The surface this binder covers, on a kinase-like protein from Gigaspora margarita, is a largely hydrophobic patch of helices and loops, with several aromatic side chains. Two helices of the 64-residue minibinder lie across it. All structures and binding effects described here were computed, not measured.

Target sequence: METFSTRVTNYHMHNCIDFDKIIEINSGGSGVIYKYECKCCKITKVLKCLRDGTQIQNFNSEVEILRIVQGHPNIITFYGVTEDPSNGHYFMILQYVDKDLRDYLKENFKNLQFVDKFRMAEEIAQGLWFLHTKNIVHGDLNSKNILVYNSQIKIIDFGMSKQINKVSTPLCSEIKGMPAYIDPQCFKDLKYDKKSDIFSLGVILWEVSGGQPPFKLLTSPAIFWNMQVLNEFREIPAENTPLQYIKLYKNCWDKDPSIRPEMSLIIKTLNELKNSSIFNV

Starting binder: DLTEEFMDLLWRAYVAISKQPKKKKRYRKYVGKIAAKYDKSPPEERKKWLKKMQEFVEELEKKN

Predicted structure:
Amino acid sequence: METFSTRVTNYHMHNCIDFDKIIEINSGGSGVIYKYECKCCKITKVLKCLRDGTQIQNFNSEVEILRIVQGHPNIITFYGVTEDPSNGHYFMILQYVDKDLRDYLKENFKNLQFVDKFRMAEEIAQGLWFLHTKNIVHGDLNSKNILVYNSQIKIIDFGMSKQINKVSTPLCSEIKGMPAYIDPQCFKDLKYDKKSDIFSLGVILWEVSGGQPPFKLLTSPAIFWNMQVLNEFREIPAENTPLQYIKLYKNCWDKDPSIRPEMSLIIKTLNELKNSSIFNV
Amino acid sequence: DLTEEFMDLLWRAYVAISKQPKKKKRYRKYVGKIAAKYDKSPPEERKKWLKKMQEFVEELEKKN
Repeated sequence: METFSTRVTNYHMHNCIDFDKIIEINSGGSGVIYKYECKCCKITKVLKCLRDGTQIQNFNSEVEILRIVQGHPNIITFYGVTEDPSNGHYFMILQYVDKDLRDYLKENFKNLQFVDKFRMAEEIAQGLWFLHTKNIVHGDLNSKNILVYNSQIKIIDFGMSKQINKVSTPLCSEIKGMPAYIDPQCFKDLKYDKKSDIFSLGVILWEVSGGQPPFKLLTSPAIFWNMQVLNEFREIPAENTPLQYIKLYKNCWDKDPSIRPEMSLIIKTLNELKNSSIFNV
Repeated sequence: DLTEEFMDLLWRAYVAISKQPKKKKRYRKYVGKIAAKYDKSPPEERKKWLKKMQEFVEELEKKN
């Protein structure tokens, strides 16, 4: 059995953590999130532990994806892995960011201009396109899995991610999350792919322009169930949203995956919108 | 959170029902009724509907 510490590329990280002083900041289905101050560099970092300690294969899978996707400004920074010597729990070490996109929009939306919204939308699309060039499907893209650090977008949470080098693999038994972001084709075929991520992006683009989460009503099991079965409801455009942007995200969330645009067209369109909003201020 | 657990069960139900094509429509209707009762119930009664959904989902997963 290989030891956890021999798999870590940065030996200094084992000595930089005081496990008696780590602070739990979130707990959910994907795992438990702690923050700590690194002794070596004094920077606050995140420790992510999977909830079920018997799932080392899931941990290793997420770590493998994280290593592949490093080196892009719109992807969360991954520092490595560590183990708490007192209990044997394994942790991913990640960049700390205290604000997700949903909270950022709630707090800042009234002060955002369209150039800001289009820039954020473009950064999200750039991060997603980077994943797709690596043949990685995110699998759980939503506004709570996007962080905002100094106004810069960071995509997080690769626990549902898959590298799709040869054959698409059904993941429906493992799909969790917010139903508004889930490609309706996944409910029919029990499969998802890059076009499924593009559907989720479409919902996020709508959310950025409107400042409200989809179905602010997502606390209702009955509404959730009807949406999944009927696959018919789409959110309406926010007031004063440019028509080109509306058309873009409606194409992204088309129920027919073949209508959904390629990432290159999405990014080109968002860049054009961003540049046009500068001229029309 | 009790509602988060219920949402997870609905997701599991959806997947499990998809593997039962002959009974799909009937099972979807049944799940919808339990979800509606959960929504209308005060918090102390919601555990009842959660348990009922959990039993249904687990039984259906065994048949698959």

Residues with three-digit numbers belong to the target, and all others to the binder. Initially, binder helix 1 ran from P221 past F224 and W225 to F187, while helix 2 extended from V229 and W225 to A222 and S220. Each step was made on, and compared with, the template, meaning the best design so far.

## Step 1: positions 7, 31 and 35

The first substitutions were M to Y at position 7, V to Q at 31 and A to V at 35. M7 had rested against P221 and F224, V31 against W225, and A35 against P221 and A222. The variant came out behind in the prediction. It could not be placed reliably, so crowding near P221 is only a possible cause.

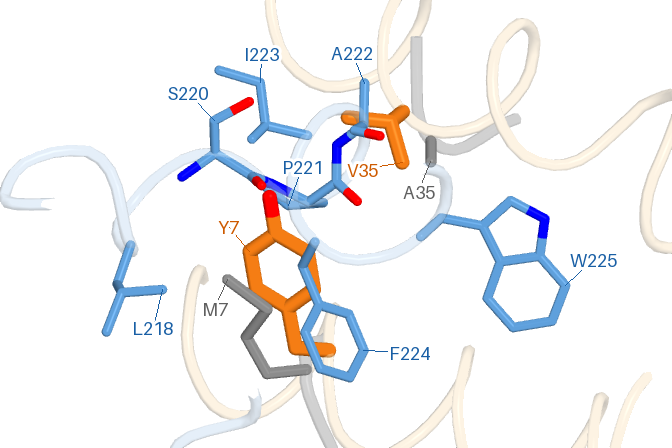
M to Y at 7 and A to V at 35, overlaid on the template's pose near P221, A222 and F224, with old side chains gray, new ones orange and target residues blue. In every panel, a dashed line is a polar contact in that particular model; some don't hold up in repeat predictions, and the text doesn't count them.

## Step 2: positions 14 and 28

Y to I at position 14 came with R to F at 28. Y14 had touched F187 and W225; R28 had contacted W225 and V229, with a backbone hydrogen bond to W225. Predicted affinity was essentially unchanged, and the template stayed. I14 additionally reached F224 and Q228, and F28 kept the arginine's contacts, suggesting that neither original side chain was essential.

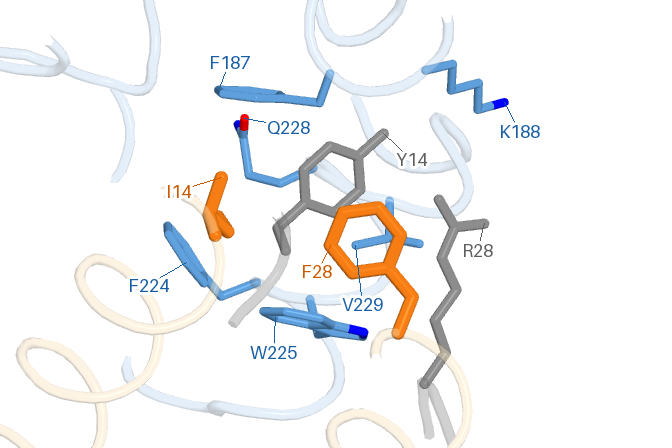
Y to I at 14 and R to F at 28, with F187, W225, Q228 and V229.

## Step 3: positions 11, 14 and 39

Next came W to M at position 11, Y to L at 14 and D to T at 39. W11 had lain against I175, I182 and F187, Y14 had bridged F187 and W225, and D39 had hydrogen-bonded to S220 and the A222 backbone. Predicted affinity rose sharply, and this became the template.

M11 now met P179, F187 and F224, L14 kept both aromatic partners, and T39 lost the S220 bond. Nearby, M7 gained P179 and V15 gained L190. Slimmer hydrophobic side chains may have let helix 1 settle better, though no single substitution can take the credit.

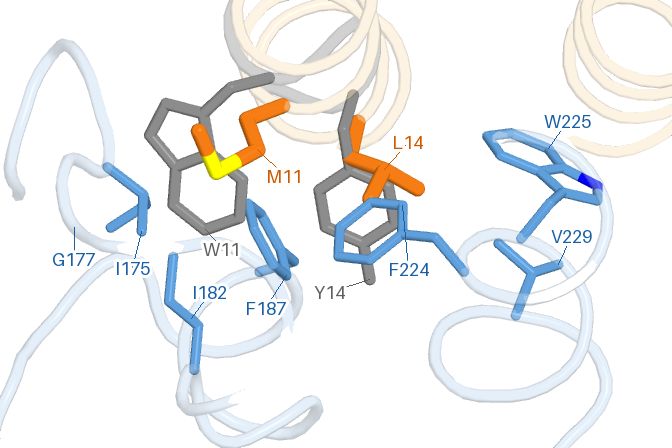
W to M at 11 and Y to L at 14, with I175, F187, F224 and W225.

## Step 4: positions 31 and 32

V to F at position 31 and G to K at 32 altered a valine resting on W225 and a glycine that grazed it. The pair was predicted to destabilize the complex greatly. No dependable binding mode emerged; perhaps the larger side chains left too little room for the tryptophan.

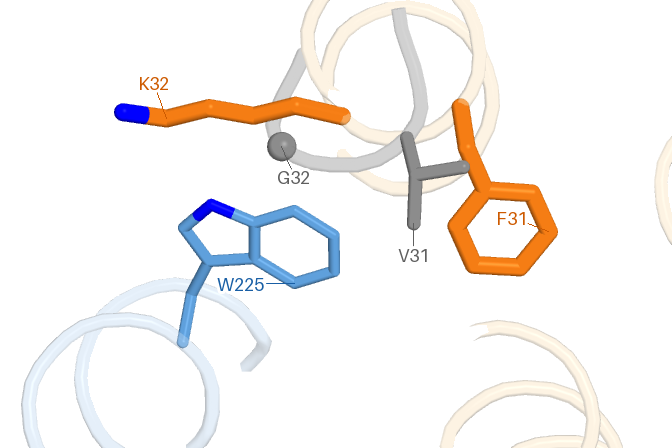
V to F at 31 and G to K at 32, beside W225.

## Step 5: positions 14 and 15

This step made L to K at position 14 and V to I at 15. L14 had contacted F187 and W225, and V15 had contacted I175, F187 and L190. Predicted affinity fell steeply, and the binder's placement became uncertain. Burying a charge where tyrosine, isoleucine and leucine had fitted is a plausible cause.

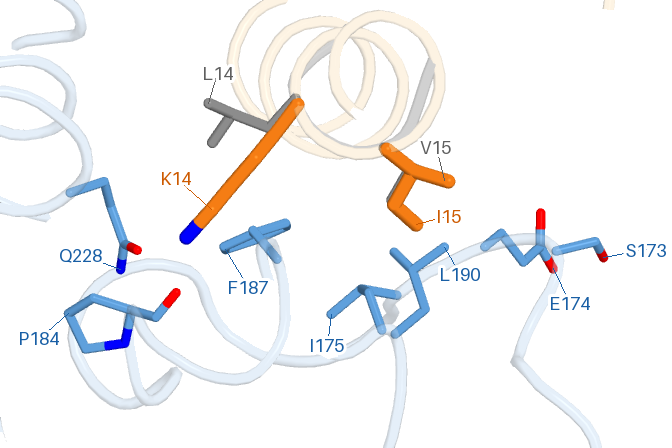
L to K at 14 and V to I at 15, overlaid on the template's pose near I175, F187 and L190.

## Step 6: positions 10, 15 and 32

L to Y at position 10 joined V to Q at 15 and G to A at 32. L10 had sat among P221, F224 and W225, V15 among I175, F187 and L190, and G32 at the edge of W225. The variant came out far behind in the prediction. Without a trustworthy pose, one can only suspect that added bulk and polarity suited these nonpolar sites poorly.

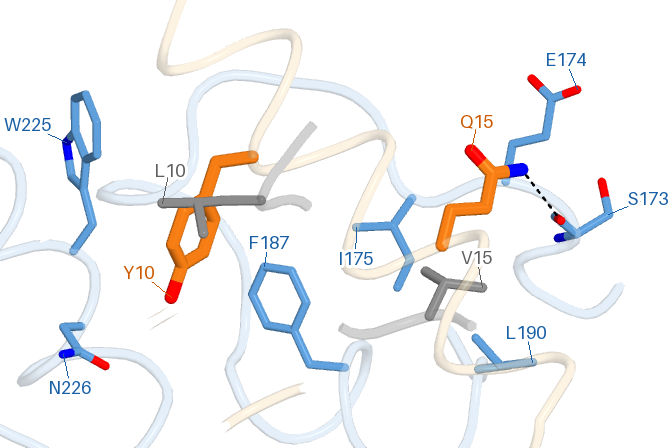
V to Q at 15 and L to Y at 10, with I175, F187, L190 and W225.

## Step 7: positions 7, 11 and 18

The substitutions were M to Y at position 7, M to T at 11 and S to Y at 18. Both methionines had touched P179 and F224, with M7 also on P221 and M11 on F187; S18 had skimmed F187 and L190. Predicted affinity dropped heavily.

Y7 hydrogen-bonded to the backbone of L217, L218 and S220, and Y18 met K188, D189 and L190. However, T11 retained only F187, and T3 left T219 and P221. The new contacts apparently could not repay the lost packing.

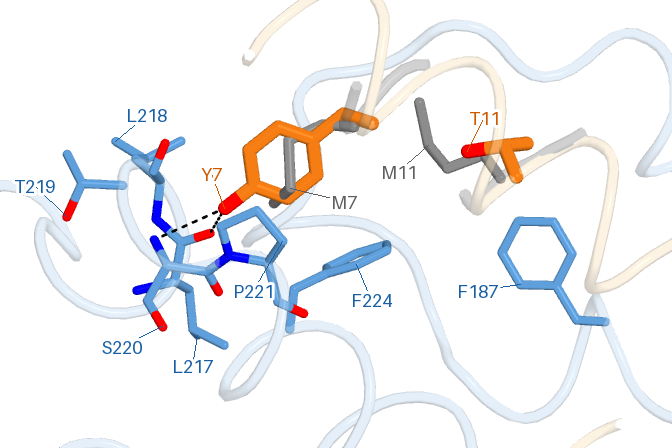
M to Y at 7 and M to T at 11, with F187, L217, L218 and S220.

## Step 8: positions 11, 35 and 36

M to F at position 11 accompanied A to Q at 35 and A to T at 36. M11 had spanned P179, F187 and F224, A35 had faced P221, and A36 had brushed A222. The set was predicted to destabilize the complex severely. The model gave no reliable contacts to explain why.

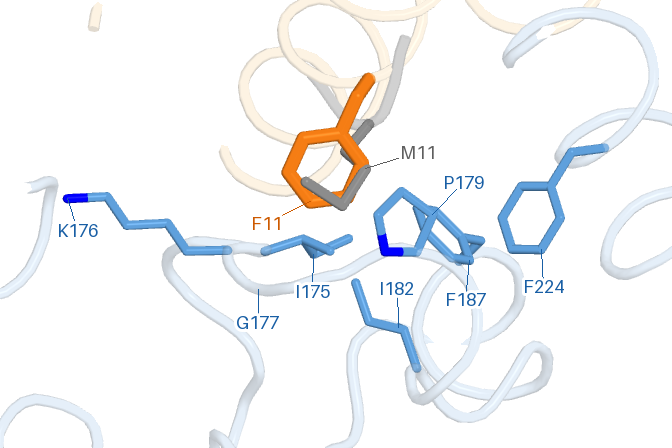
M to F at 11, with P179, F187 and F224.

## Step 9: positions 35, 36 and 39

Helix 2 received A to I at position 35, A to V at 36 and T to R at 39. The alanines had lain by P221 and A222 respectively, and T39 had hydrogen-bonded to the A222 backbone. This design finished far behind in the prediction. Its pose was unresolved, but as in steps 1 and 8, position 35 may have lacked room for a larger residue.

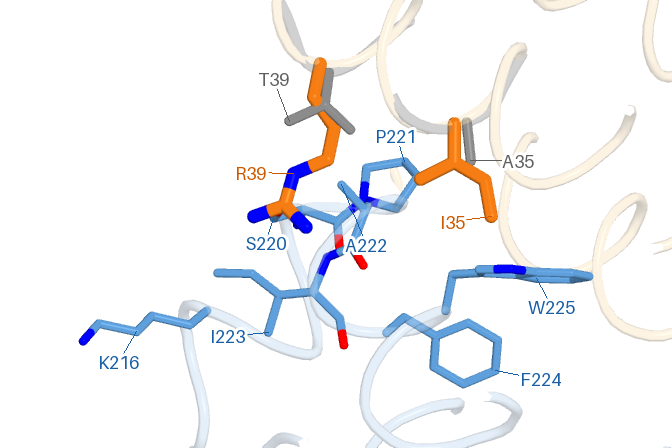
T to R at 39 and A to I at 35, overlaid on the template's pose near S220, P221 and A222.

## Step 10: positions 10 and 32

L to I at position 10 was paired with G to M at 32. L10 had nestled against P221, F224 and W225, while G32 had scarcely reached W225. Predicted affinity fell by a wide margin. I10 kept the same partners and M32 leaned on W225, so the contacts do not explain the loss.

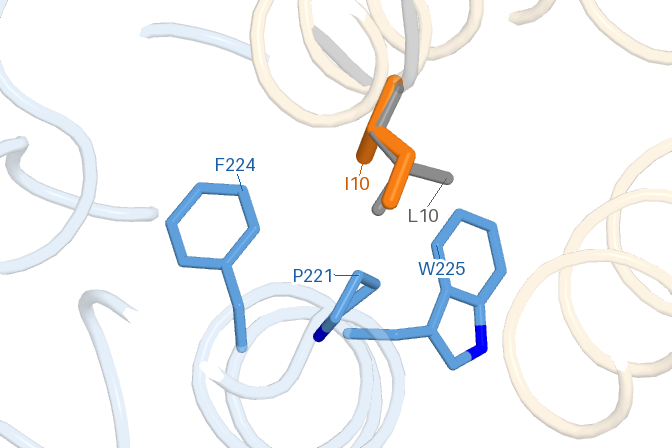
L to I at 10, with P221, F224 and W225.

## Step 11: positions 6 and 38

F to Q at position 6 and Y to K at 38 replaced two rings that had flanked P221. The change was predicted to destabilize the complex strongly. Q6 hardly reached the proline, K38 made no lasting contact, and T3 and M7 also lost P221, although L2 gained it. The proline probably needed its hydrophobic cover.

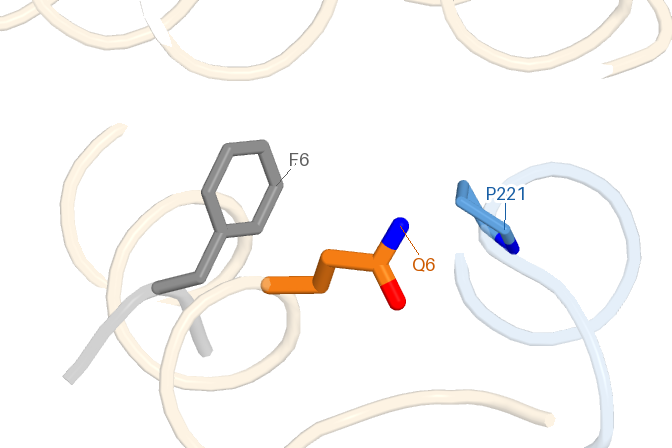
F to Q at 6, beside P221.

## Step 12: positions 28 and 38

R to Q at position 28 came with Y to F at 38. R28 had lain along W225 and V229, and Y38 against P221. The variant came out ahead in the prediction and became the template. Both new residues kept those partners, and L14 gained Q228. Shedding a charge or a hydroxyl may have made this nonpolar surface easier to cover.

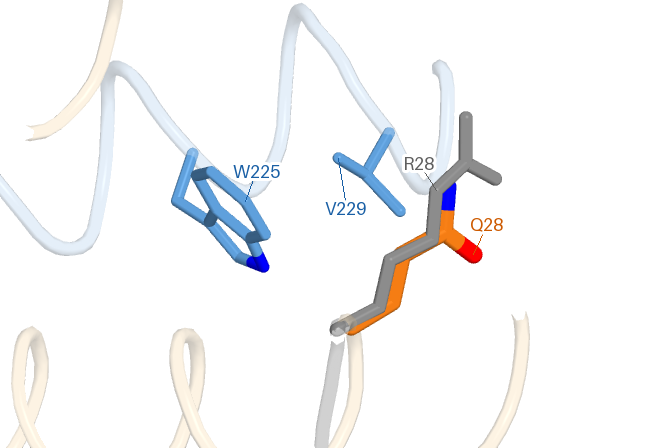
R to Q at 28, with W225 and V229.

## Step 13: positions 11 and 38

M to A at position 11 and F to M at 38 changed residues that had met the F187 region and P221, respectively. Predicted affinity fell sharply. M38 still touched P221, but A11 only grazed I175 and F187, and M7 lost P179. As with threonine, a short residue at 11 probably left the site underfilled.

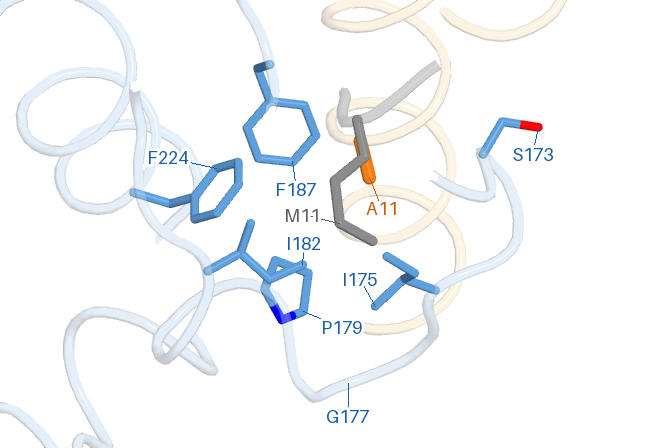
M to A at 11, with I175, P179, F187 and F224.

## Step 14: positions 2, 6 and 39

This step combined L to Q at position 2, F to M at 6 and T to D at 39. L2 had lacked a consistent partner, F6 had touched P221, and T39 had bonded to the A222 backbone. The combination was predicted to stabilize the complex and became the template.

Q2 remained free, M6 kept P221, and D39 hydrogen-bonded to both S220 and the A222 backbone. W225 gained A13, I17 and a backbone hydrogen bond with Q28. The restored aspartate or the fuller enclosure of W225 may have helped.

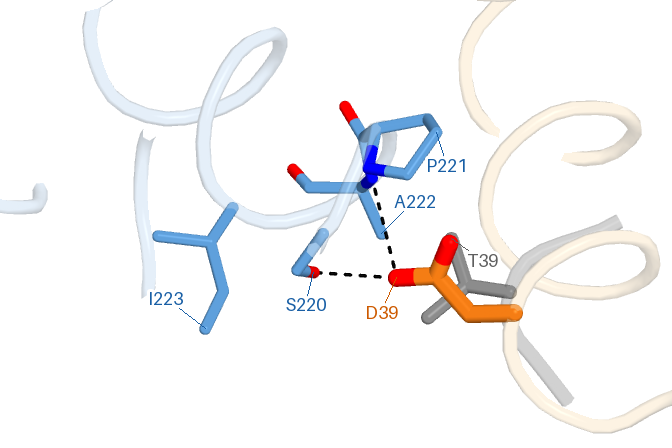
T to D at 39, with S220 and A222.

## Step 15: positions 36 and 39

A to L at position 36 accompanied D to N at 39. A36 had just reached A222, and D39 had bonded to S220 and the A222 backbone. Predicted affinity fell. The contacts were unchanged and offer no explanation, though a neutral amide may accept those bonds less strongly than a carboxylate.

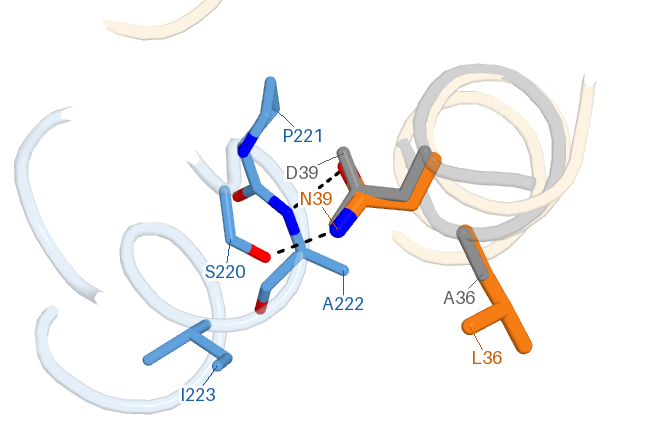
D to N at 39 and A to L at 36, with S220 and A222.

## What the predictions favor

The best design came from step 14 and stood far ahead of the start in the prediction. It carried Q2, M6, M11, L14, Q28 and F38, with position 39 back at aspartate.

Final binder: DQTEEMMDLLMRALVAISKQPKKKKRYQKYVGKIAAKFDKSPPEERKKWLKKMQEFVEELEKKN

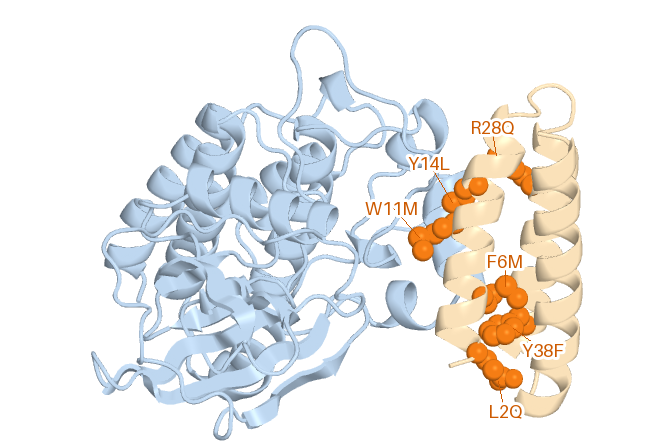
The final complex, with the target pale blue, the binder pale orange and side chains that differ from the start as orange spheres.

Because substitutions always came in groups, preferences at single positions remain inferences. The predictions favor a hydrophobic face on helix 1, with methionines at 7 and 11, leucines at 10 and 14, and valine at 15, covering F187, P221, F224 and W225. They also favor nonpolar residues at 6 and 38 around P221, glutamine at 28 and valine at 31 against W225, and aspartate at 39 for S220 and the A222 backbone. They argue against enlarging G32, A35 or A36, shortening M11, or putting polar or charged groups into the hydrophobic center of the interface.